User: What surface does this minibinder cover on its target, an acetyltransferase?

Target: MSKSTATTEADTVEELRERVAAGKPRALSGPAAFKAMDMTSNGREPPGDGAGNGETVAVDLPSVRRLEAVGFRAWPASSVQYDGSWLIRLTAGHPSKRLNSVNPLDPSDYRDIAIRLEKARRLFAESGRSLTVRQTPLTPPKMIDHMDGEGWTSFAHSLVLALDLAERDFSEGIDHLPIKDVGRFVDARILIGRDPPEAKQALTGIINAIKPECGLFLFEDRKIGPTAVSLVVHDNDLAGIMQFAVAEAVRRRGVGSALLDASLRWARLKGAKKAWLQVEADNGAAIELYRKAGFTEVYRYLYRTPKV

Starting binder: MTKEEIDRRMEEALEQIALWLQDLEEFLEEIFEAGGNPEENARGITRAQMSSVRYYLEEYMALAEMRAR

Co-folded model of the target and the binder:
Amino acid sequence: MSKSTATTEADTVEELRERVAAGKPRALSGPAAFKAMDMTSNGREPPGDGAGNGETVAVDLPSVRRLEAVGFRAWPASSVQYDGSWLIRLTAGHPSKRLNSVNPLDPSDYRDIAIRLEKARRLFAESGRSLTVRQTPLTPPKMIDHMDGEGWTSFAHSLVLALDLAERDFSEGIDHLPIKDVGRFVDARILIGRDPPEAKQALTGIINAIKPECGLFLFEDRKIGPTAVSLVVHDNDLAGIMQFAVAEAVRRRGVGSALLDASLRWARLKGAKKAWLQVEADNGAAIELYRKAGFTEVYRYLYRTPKV
Amino acid sequence: MTKEEIDRRMEEALEQIALWLQDLEEFLEEIFEAGGNPEENARGITRAQMSSVRYYLEEYMALAEMRAR
């Protein structure tokens, strides 16, 4: 079973790499890429704590793997370690769970769960942090059972949404050029989000560490100053929309839609086939904006931490 | 489904496999830069990525059977 086709796969892999390296672009069918992968339905229902009206979405593990991998590159942690297929990410000076969590990437990697989680707990404690696990459809069911049995808390339930760029009408709207000044972008993001000024160094460091091509979008008003920001990260066929924020003073005036359109236009111009983003399930306003733009749910995730 | 559409979907499946292998390369580079026990960690990540590759290969084979009819 474990030796099925690995050697024949090597020949296919080299052939596929050569075709991709040749730079032969093609349009991807939008929903077909997600629909064709229906073999990942695991029968799990989403949490009933207010997310998504209780509707169940079929889970496509290959899509989850791609979006998690691209997501790690789009928002890089300053320190990474691996324990088998568990990716451990830590970032001093930034509290984000996405940058400070254990990320299991293989549902079959459940050897020695208790020992390995205790090892991770110590590593997090050395950085002054509580152990946090990002639970996705890739998380081993036995690891979920272990955390449930020990009474770990669950929090920050979130959606991963995607949009097929070929299916969106770009015939109307305005092209906006991204800015190049990371410091200016970060200052605007901090002002709009009312973040502490101390966040500037960490945010600047993270953005400068992003290896894939980025677009930094900044909307300004002559009297108000910065009104909206978005960071777009282009990685092969995918583009991630991150750090999306609209100032309270201009909400419900179409600024969010205009910023989202500008972000998606740039992604398409750079050659992405799909855009993706992550949003907390309780952010109804953002979810409504994204769904109206054509985003649909691919999967959900949440974070787990041991009880104190 | 037309034979042309089947051929296009078969090619898309192969292209997706290439993208997963590129993701694997990125993970492997990070593993070897991070140190520790890189051979064991590389083995685990490779197994995870190859399950996605197998998934798309199975789709490719199913499409190939449809094409042959």
């Amino acid at each position: 079973m474990s030796k099925s086709t690995a050697t024949t796969e090597a020949d296919t892999v080299e052939e596929l790499r050569e075709r991709v390296a040749a730079g032969k672009p093609r349009a991807l069918s939008g929903p077909a890429a997600f629909k064709a992968m229906d073999m990942t339905s695991n029968g799990r229902e989403p949490p009933g704590d207010g997310a998504g009206n209780g509707e169940t979405v079929a889970v496509d593990l290959p899509s989850v793997r791609r979006l998690e991998a691209v997501g790690f590159r789009a928002w890089p942690a300053s320190s990474v370690q691996y324990d088998g297929s568990w990716l451990i990410r830590l970032t001093a000076g930034h509290p984000s769970k996405r940058l400070n969590s254990v990320n299991p990437l293989d549902p079959s990697d459940y050897r020695d769960i208790a020992i390995r989680l205790e090892k991770a707990r110590r590593l997090f404690a050395e950085s002054g942090r509580s152990l946090t696990v990002r639970q996705t459809p890739l998380t081993p069911p036995k690891m979920i059972d272990h955390m449930d049995g020990e009474g770990w808390t669950s929090f920050a339930h979130s959606l991963v949404l995607a949009l097929d760029l070929a299916e969106r009408d770009f015939s109307e709207g305005i092209d906006h050029l991204p800015i190049k000044d990371v410091g200016r972008f970060v200052d605007a993001r901090i002002l709009i989000g009312r973040d502490p000024p101390e966040a500037k160094q960490a945010l600047t460091g993270i953005i400068n560490a992003i290896k894939p091509e980025c677009g930094l979008f900044l909307f300004e008003d002559r009297k108000i100053g910065p009104t909206a920001v978005s960071l777009v990260v282009h990685d092969n066929d995918l583009a991630g929309i991150m750090q999306f924020a609209v100032a309270e003073a201009v909400r419900r005036r179409g600024v969010g839609s205009a910023l989202l359109d500008a972000s998606l236009r740039w992604a398409r111009l750079k050659g992405a086939k799909k855009a993706w983003l992550q949003v907390e399930a309780d952010n109804g306003a953002a979810i409504e904006l994204y769904r109206k733009a054509g985003f649909t749910e691919v999967y959900r995730y949440l974070y787990r931490t041991p009880k104190v | 489904m037309t034979k042309e559409e089947i051929d296009r979907r078969m090619e898309e499946a192969l292209e997706q496999i290439a993208l997963w292998l590129q993701d694997l390369e990125e993970f492997l580079e990070e593993i070897f830069e991070a140190g520790g026990n890189p051979e064991e960690n590389a083995r685990g990540i490779t197994r995870a990525q190859m399950s996605s590759v197998r998934y798309y290969l199975e789709e490719y084979m199913a499409l190939a059977e449809m094409r042959a009819r």

Reply: Two binder helices cover a target helix running through Pro62 and Arg73, a strand bearing Tyr82, and neighbouring loops. All structures and mutation effects here are computed predictions, not measurements. Each round mutates the parent, the best design so far.

User: Can I order D23K with R47A without worrying about losing binding?

Reply: No, predicted binding drops sharply. Binder Asp23 forms salt bridges with target Arg66 and Arg73, while binder Arg47 pairs with target Asp106 and hydrogen-bonds to Ser108. The variant has no reliable pose. Lysine plausibly repels those arginines, though either mutation could be responsible.

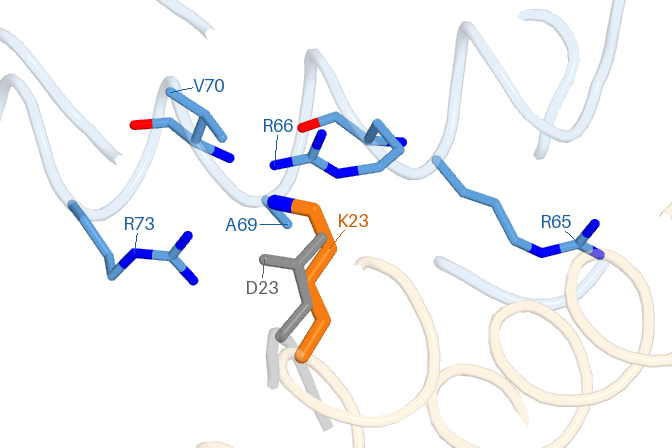
D23K overlaid on the parent's pose near target Arg66 and Arg73, with the old side chain gray, the new orange and target residues blue. In every panel, a dashed line is a polar contact in that particular model; only those that persist from model to model count as bonds in the text.

User: Is the R9P, Q16I, L21M variant stronger or weaker than the parent?

Reply: Much weaker, by prediction, with no dependable placement. Binder Arg9 and Leu21 have no lasting target contacts, and Gln16 only grazes target Arg66 and Asp237. Lost contacts explain little, but proline may disrupt the first helix.

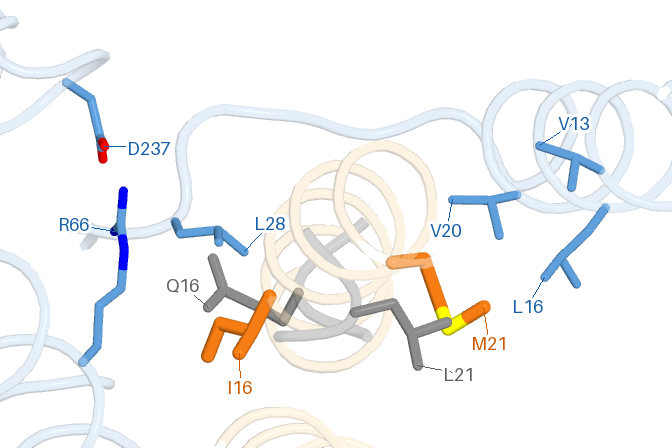
Q16I and L21M, with target Leu16, Val20, Arg66 and Asp237.

User: Might Q22K with F27Y be expected to bind more poorly?

Reply: No, it should bind better, and it becomes the parent. Binder Tyr27 sits against target Ala69, Phe72, Tyr82 and Leu105, as phenylalanine does, preserving an aromatic ring on a largely hydrophobic patch. Position 22 brushes target Asn236 either way. These unchanged contacts leave the gain unexplained.

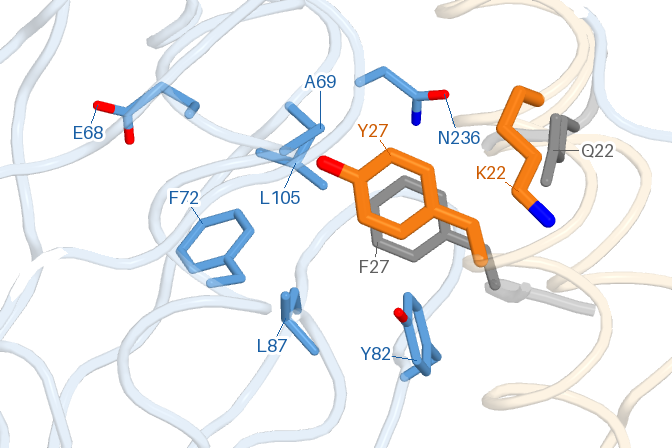
F27Y and Q22K, with target Phe72, Tyr82, Leu105 and Asn236.

User: How do L14Y and D23L alter recognition of the target?

Reply: Predicted recognition worsens greatly, leaving no trustworthy pose. Binder Leu14 has no regular target partner, whereas leucine at 23 cannot replace the salt bridges to target Arg66 and Arg73. Losing that charge seems the likelier cause.

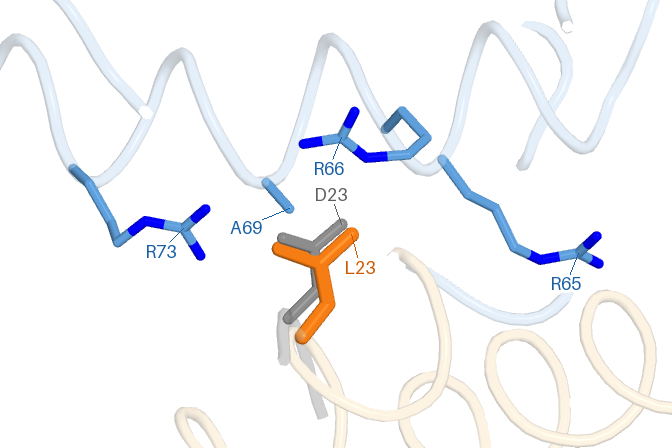
D23L overlaid on the parent's pose, near target Arg66, Ala69 and Arg73.

User: True or false: L21M, E30W and I45S together would outperform the parent.

Reply: False, the variant is predicted to underperform badly, and its placement is uncertain. In the parent, Glu30 lies against target Val80 and hydrogen-bonds to Tyr82, Ile45 rests on target Tyr82 and Ser85, and Leu21 has no steady contact. Bulky tryptophan and small, polar serine may both spoil the fit around Tyr82.

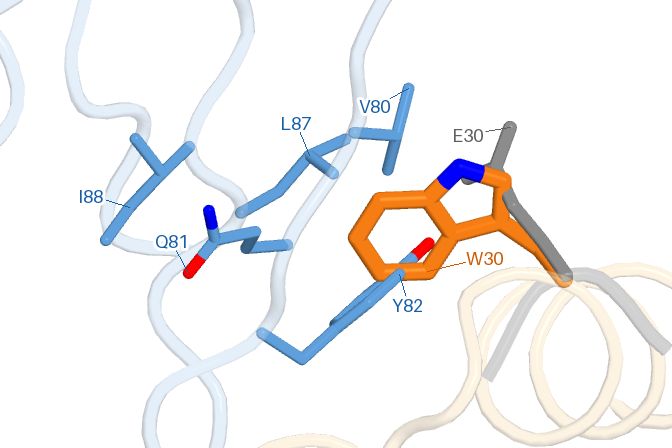
E30W overlaid on the parent's pose, near target Val80 and Tyr82.

User: Can I order E59R without risking binding?

Reply: No, binding likely falls steeply. Binder Glu59 has no persistent target contact and the variant has no convincing pose, so contacts offer no explanation. Adding positive charge may be unfavourable for binding an arginine-rich site.

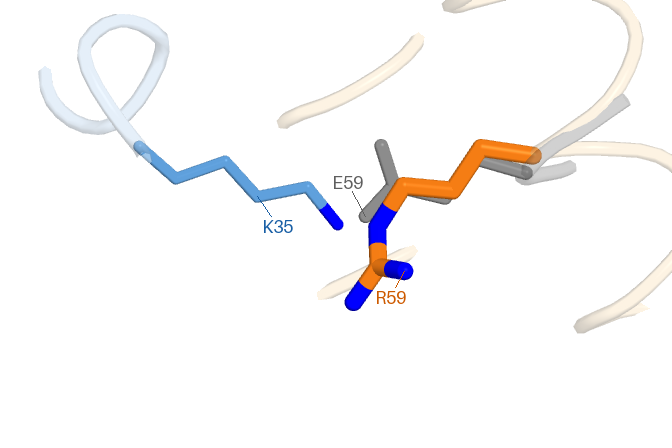
E59R overlaid on the parent's pose, with target Lys35.

User: Do D23Y, Q49K and L57Y make a stronger or weaker binder?

Reply: A far weaker one is predicted, without a settled pose. Tyrosine removes binder Asp23's charge beside target Arg66 and Arg73. Binder Gln49 skims target Arg65, which might repel lysine, while binder Leu57 lacks a stable contact. Losing Asp23 is again suspect, though not tested alone.

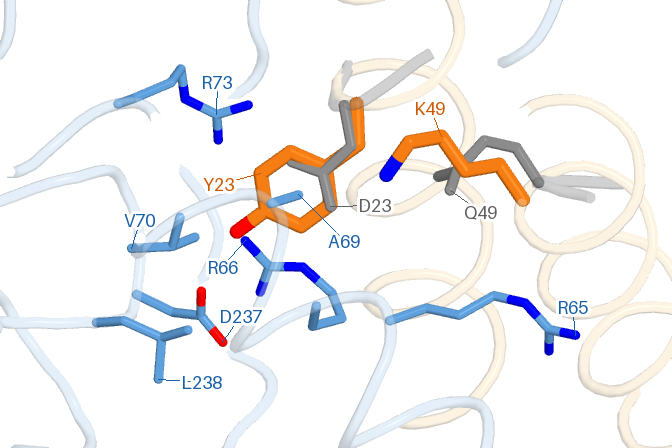
D23Y and Q49K overlaid on the parent's pose, near target Arg65, Arg66 and Arg73.

User: Might L19F with E26G bind more poorly?

Reply: Yes, much poorer binding is expected, and no reliable pose emerges. Binder Leu19 nestles against target Arg66, Asn236 and Asp237, and binder Glu26 leans on target Arg73. Phenylalanine may fit badly, while glycine removes a contacting side chain and could loosen the helix.

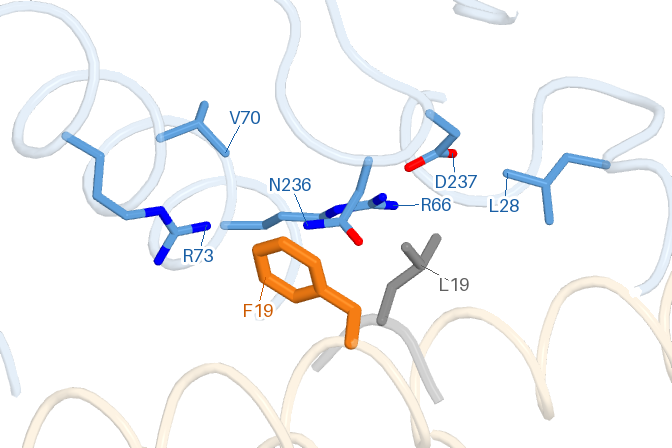
L19F, with target Arg66, Asn236 and Asp237.

User: What do E11Y, I45K and Y56F do to recognition?

Reply: It worsens severely in the prediction, with the pose unresolved. Binder Glu11 has no consistent partner, and Tyr56 touches target Pro62. Lysine puts a charge where binder Ile45 meets target Tyr82 and Ser85, a plausible cost that cannot be separated from the other mutations.

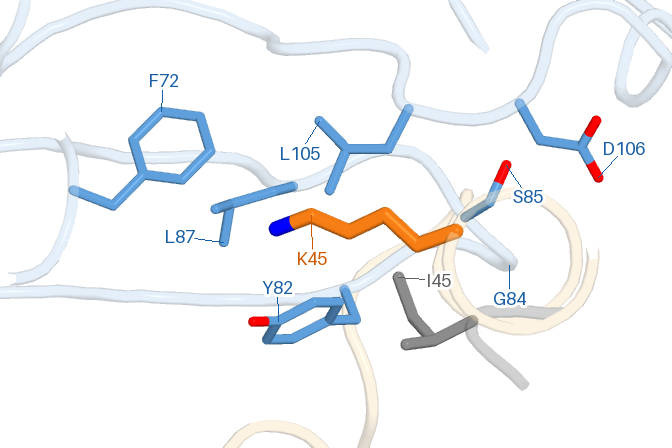
I45K overlaid on the parent's pose, near target Tyr82, Ser85 and Leu105.

User: True or false: G44A with E59L would beat the parent.

Reply: True, it is predicted to bind better, and both mutations carry forward. Binder Gly44 only skims target Ser85 and Asp106, whereas helix-favouring alanine settles against Gly84 and Ser85. Binder Leu59 newly grazes target Leu16 and Val20. The pose also shifts, and binder Glu15 gains a salt bridge to target Lys273. Either mutation could drive the gain.

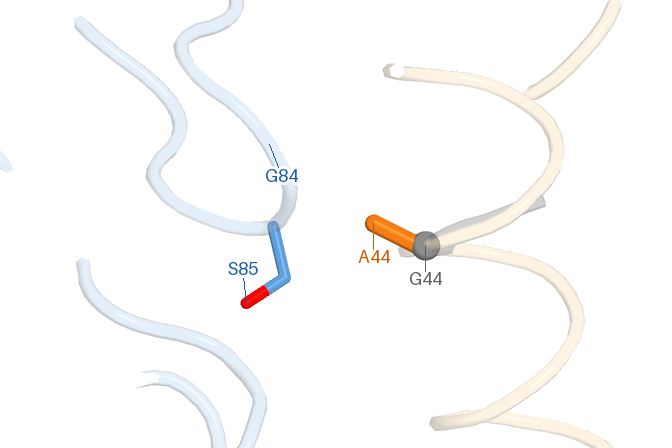
G44A beside target Gly84 and Ser85, with the old binder overlaid on the new pose.

User: Can I order A44V with L63M and expect to keep binding?

Reply: No, a large drop is predicted. Binder Val44 still meets target Gly84 and Ser85, and Met63 adds a contact with target Val20 as the pose shifts. The contacts do not explain the loss, although branched valine may be too bulky here and suits helices less well.

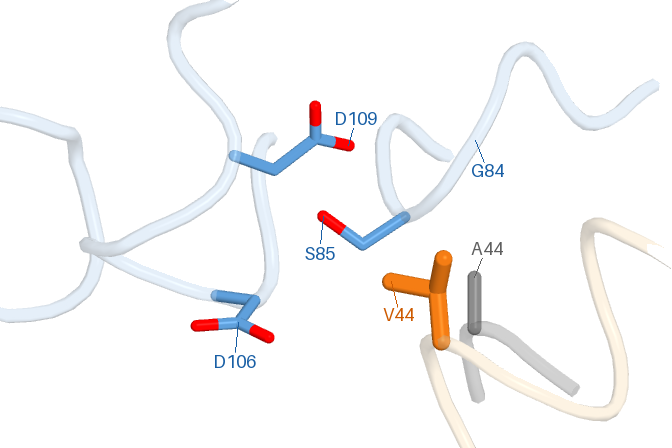
A44V, with target Gly84, Ser85 and Asp106.

User: Is the E26W variant stronger or weaker than the parent?

Reply: Stronger, by prediction, so it becomes the parent. Binder Glu26 rests on target Arg73, while tryptophan reaches both Arg73 and Phe72. Its broad ring probably suits these flat side chains. In the shifted pose, binder Gln16 hydrogen-bonds to target Asp237, binder Ala34 meets target Val80, and binder Arg47 regains its salt bridge to target Asp106.

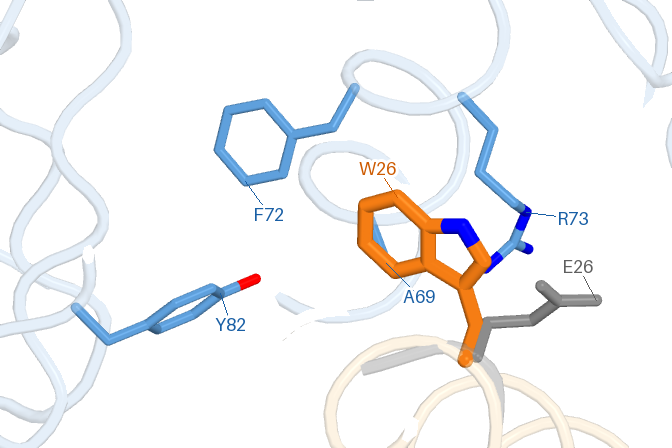
E26W, with target Phe72 and Arg73.

User: Might Y55K, Y56F and R69M weaken binding?

Reply: No, predicted binding is similar, and the parent stays. Binder positions 55 and 56 release target Leu28 and Pro62 respectively, while 69 remains unengaged. The pose shifts, and binder Gln16 and Arg47 lose their hydrogen bond and salt bridge. These contacts seem dispensable in this setting.

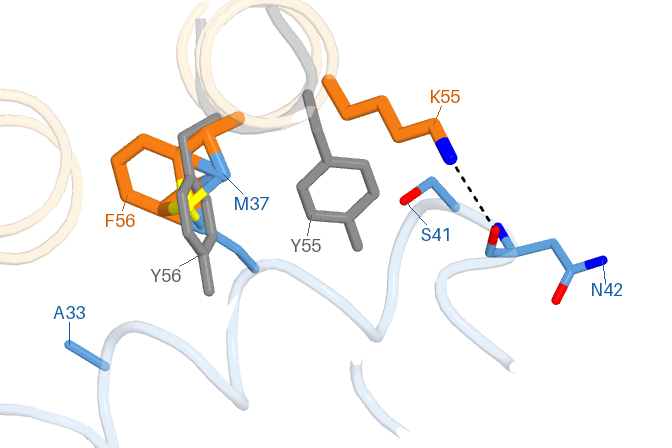
Y55K and Y56F, with target Ala33, Met37, Ser41 and Asn42 and the old binder overlaid on the new pose.

User: How do L19V, I31D and E58N change recognition?

Reply: Predicted recognition is much worse. Binder Val19 keeps target Arg66 but loses Asn236 and Asp237. Asp31 only brushes target Val80 and Tyr82, where isoleucine sits against that ring. Binder Glu30 loses its hydrogen bond to Tyr82, and Ala34 leaves Val80. Poorer packing probably outweighs the new contacts, including those of binder Asn58 with target Val13 and the Asp11 backbone.

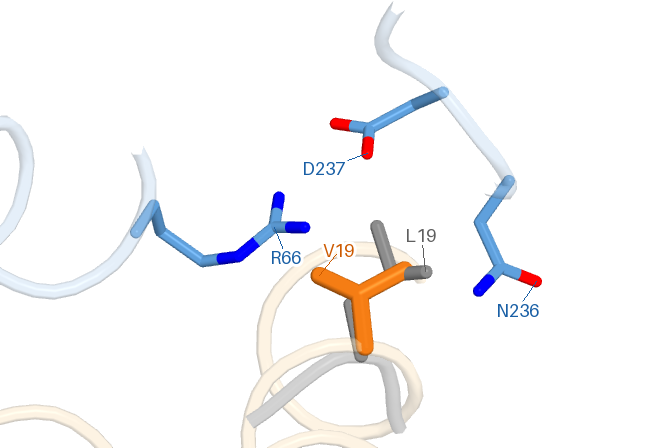
L19V, with target Arg66, Asn236 and Asp237.

User: True or false: I45M would outperform the parent.

Reply: False, a tie is predicted, so the parent stays. Methionine keeps isoleucine's contacts with target Tyr82 and Ser85 and adds Leu105, while the pose shifts and binder Arg47 loses its salt bridge. Either hydrophobic side chain seems acceptable.

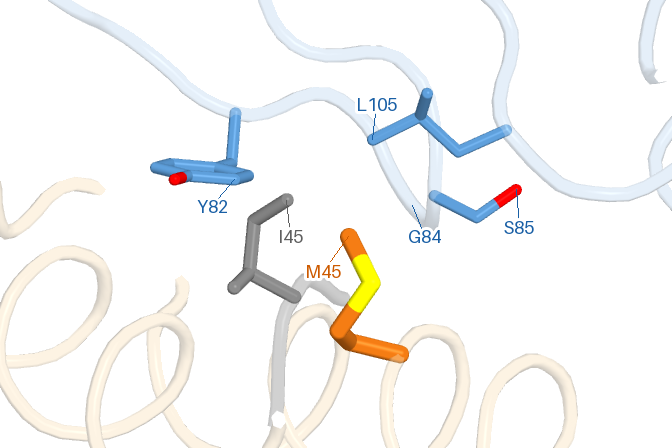
I45M, with target Tyr82, Ser85 and Leu105.

User: Can I order W20S, F32K and I45M together without losing binding?

Reply: Yes, binding is expected to improve, and all three are kept. Binder Trp20 contacts target Pro62 and Arg66 and hydrogen-bonds to the Pro62 backbone, whereas serine merely grazes Arg66. Binder position 32 stays unengaged, Met45 adds target Leu105, and binder Arg47 loses its salt bridge. Since I45M alone ties, the gain presumably involves W20S or F32K, but contacts do not explain it.

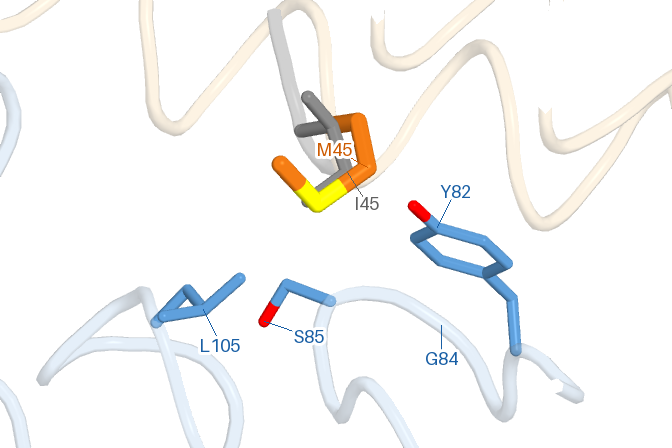
I45M, with target Tyr82, Gly84, Ser85 and Leu105.

User: Which design comes out best, and what does this target want?

Reply: The best carries W20S, Q22K, E26W, F27Y, F32K, G44A, I45M and E59L. It is predicted to bind far better than the start, with a confidently modelled interface.

Final binder: MTKEEIDRRMEEALEQIALSLKDLEWYLEEIKEAGGNPEENARAMTRAQMSSVRYYLELYMALAEMRAR

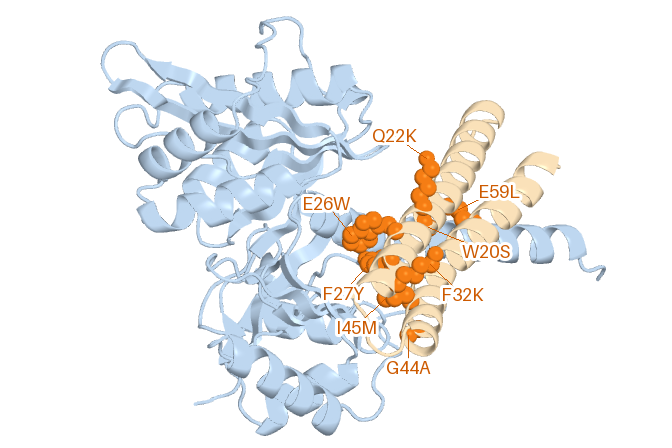
The final complex, with the target pale blue, the binder pale orange and side chains that differ from the start as orange spheres.

On the binder's first helix, the predictions favour aspartate at 23 between target Arg66 and Arg73, aromatic rings at 26 and 27 around target Phe72, and leucine at 19 against target Arg66, Asn236 and Asp237. Around target Tyr82, they favour hydrophobic side chains at binder 31 and 45 and hydrogen bonds from Glu30 and Asn41, with a small alanine at 44 beside target Gly84 and Ser85. Binder Glu15 and Glu40 add salt bridges to target Lys273 and Arg111.

They disfavour arginine at 59 and designs that remove Asp23, make 31 or 45 polar, enlarge Ala44, or put proline or glycine in the first helix. Apart from E59R, those warnings come from combined mutations, so each is an inference.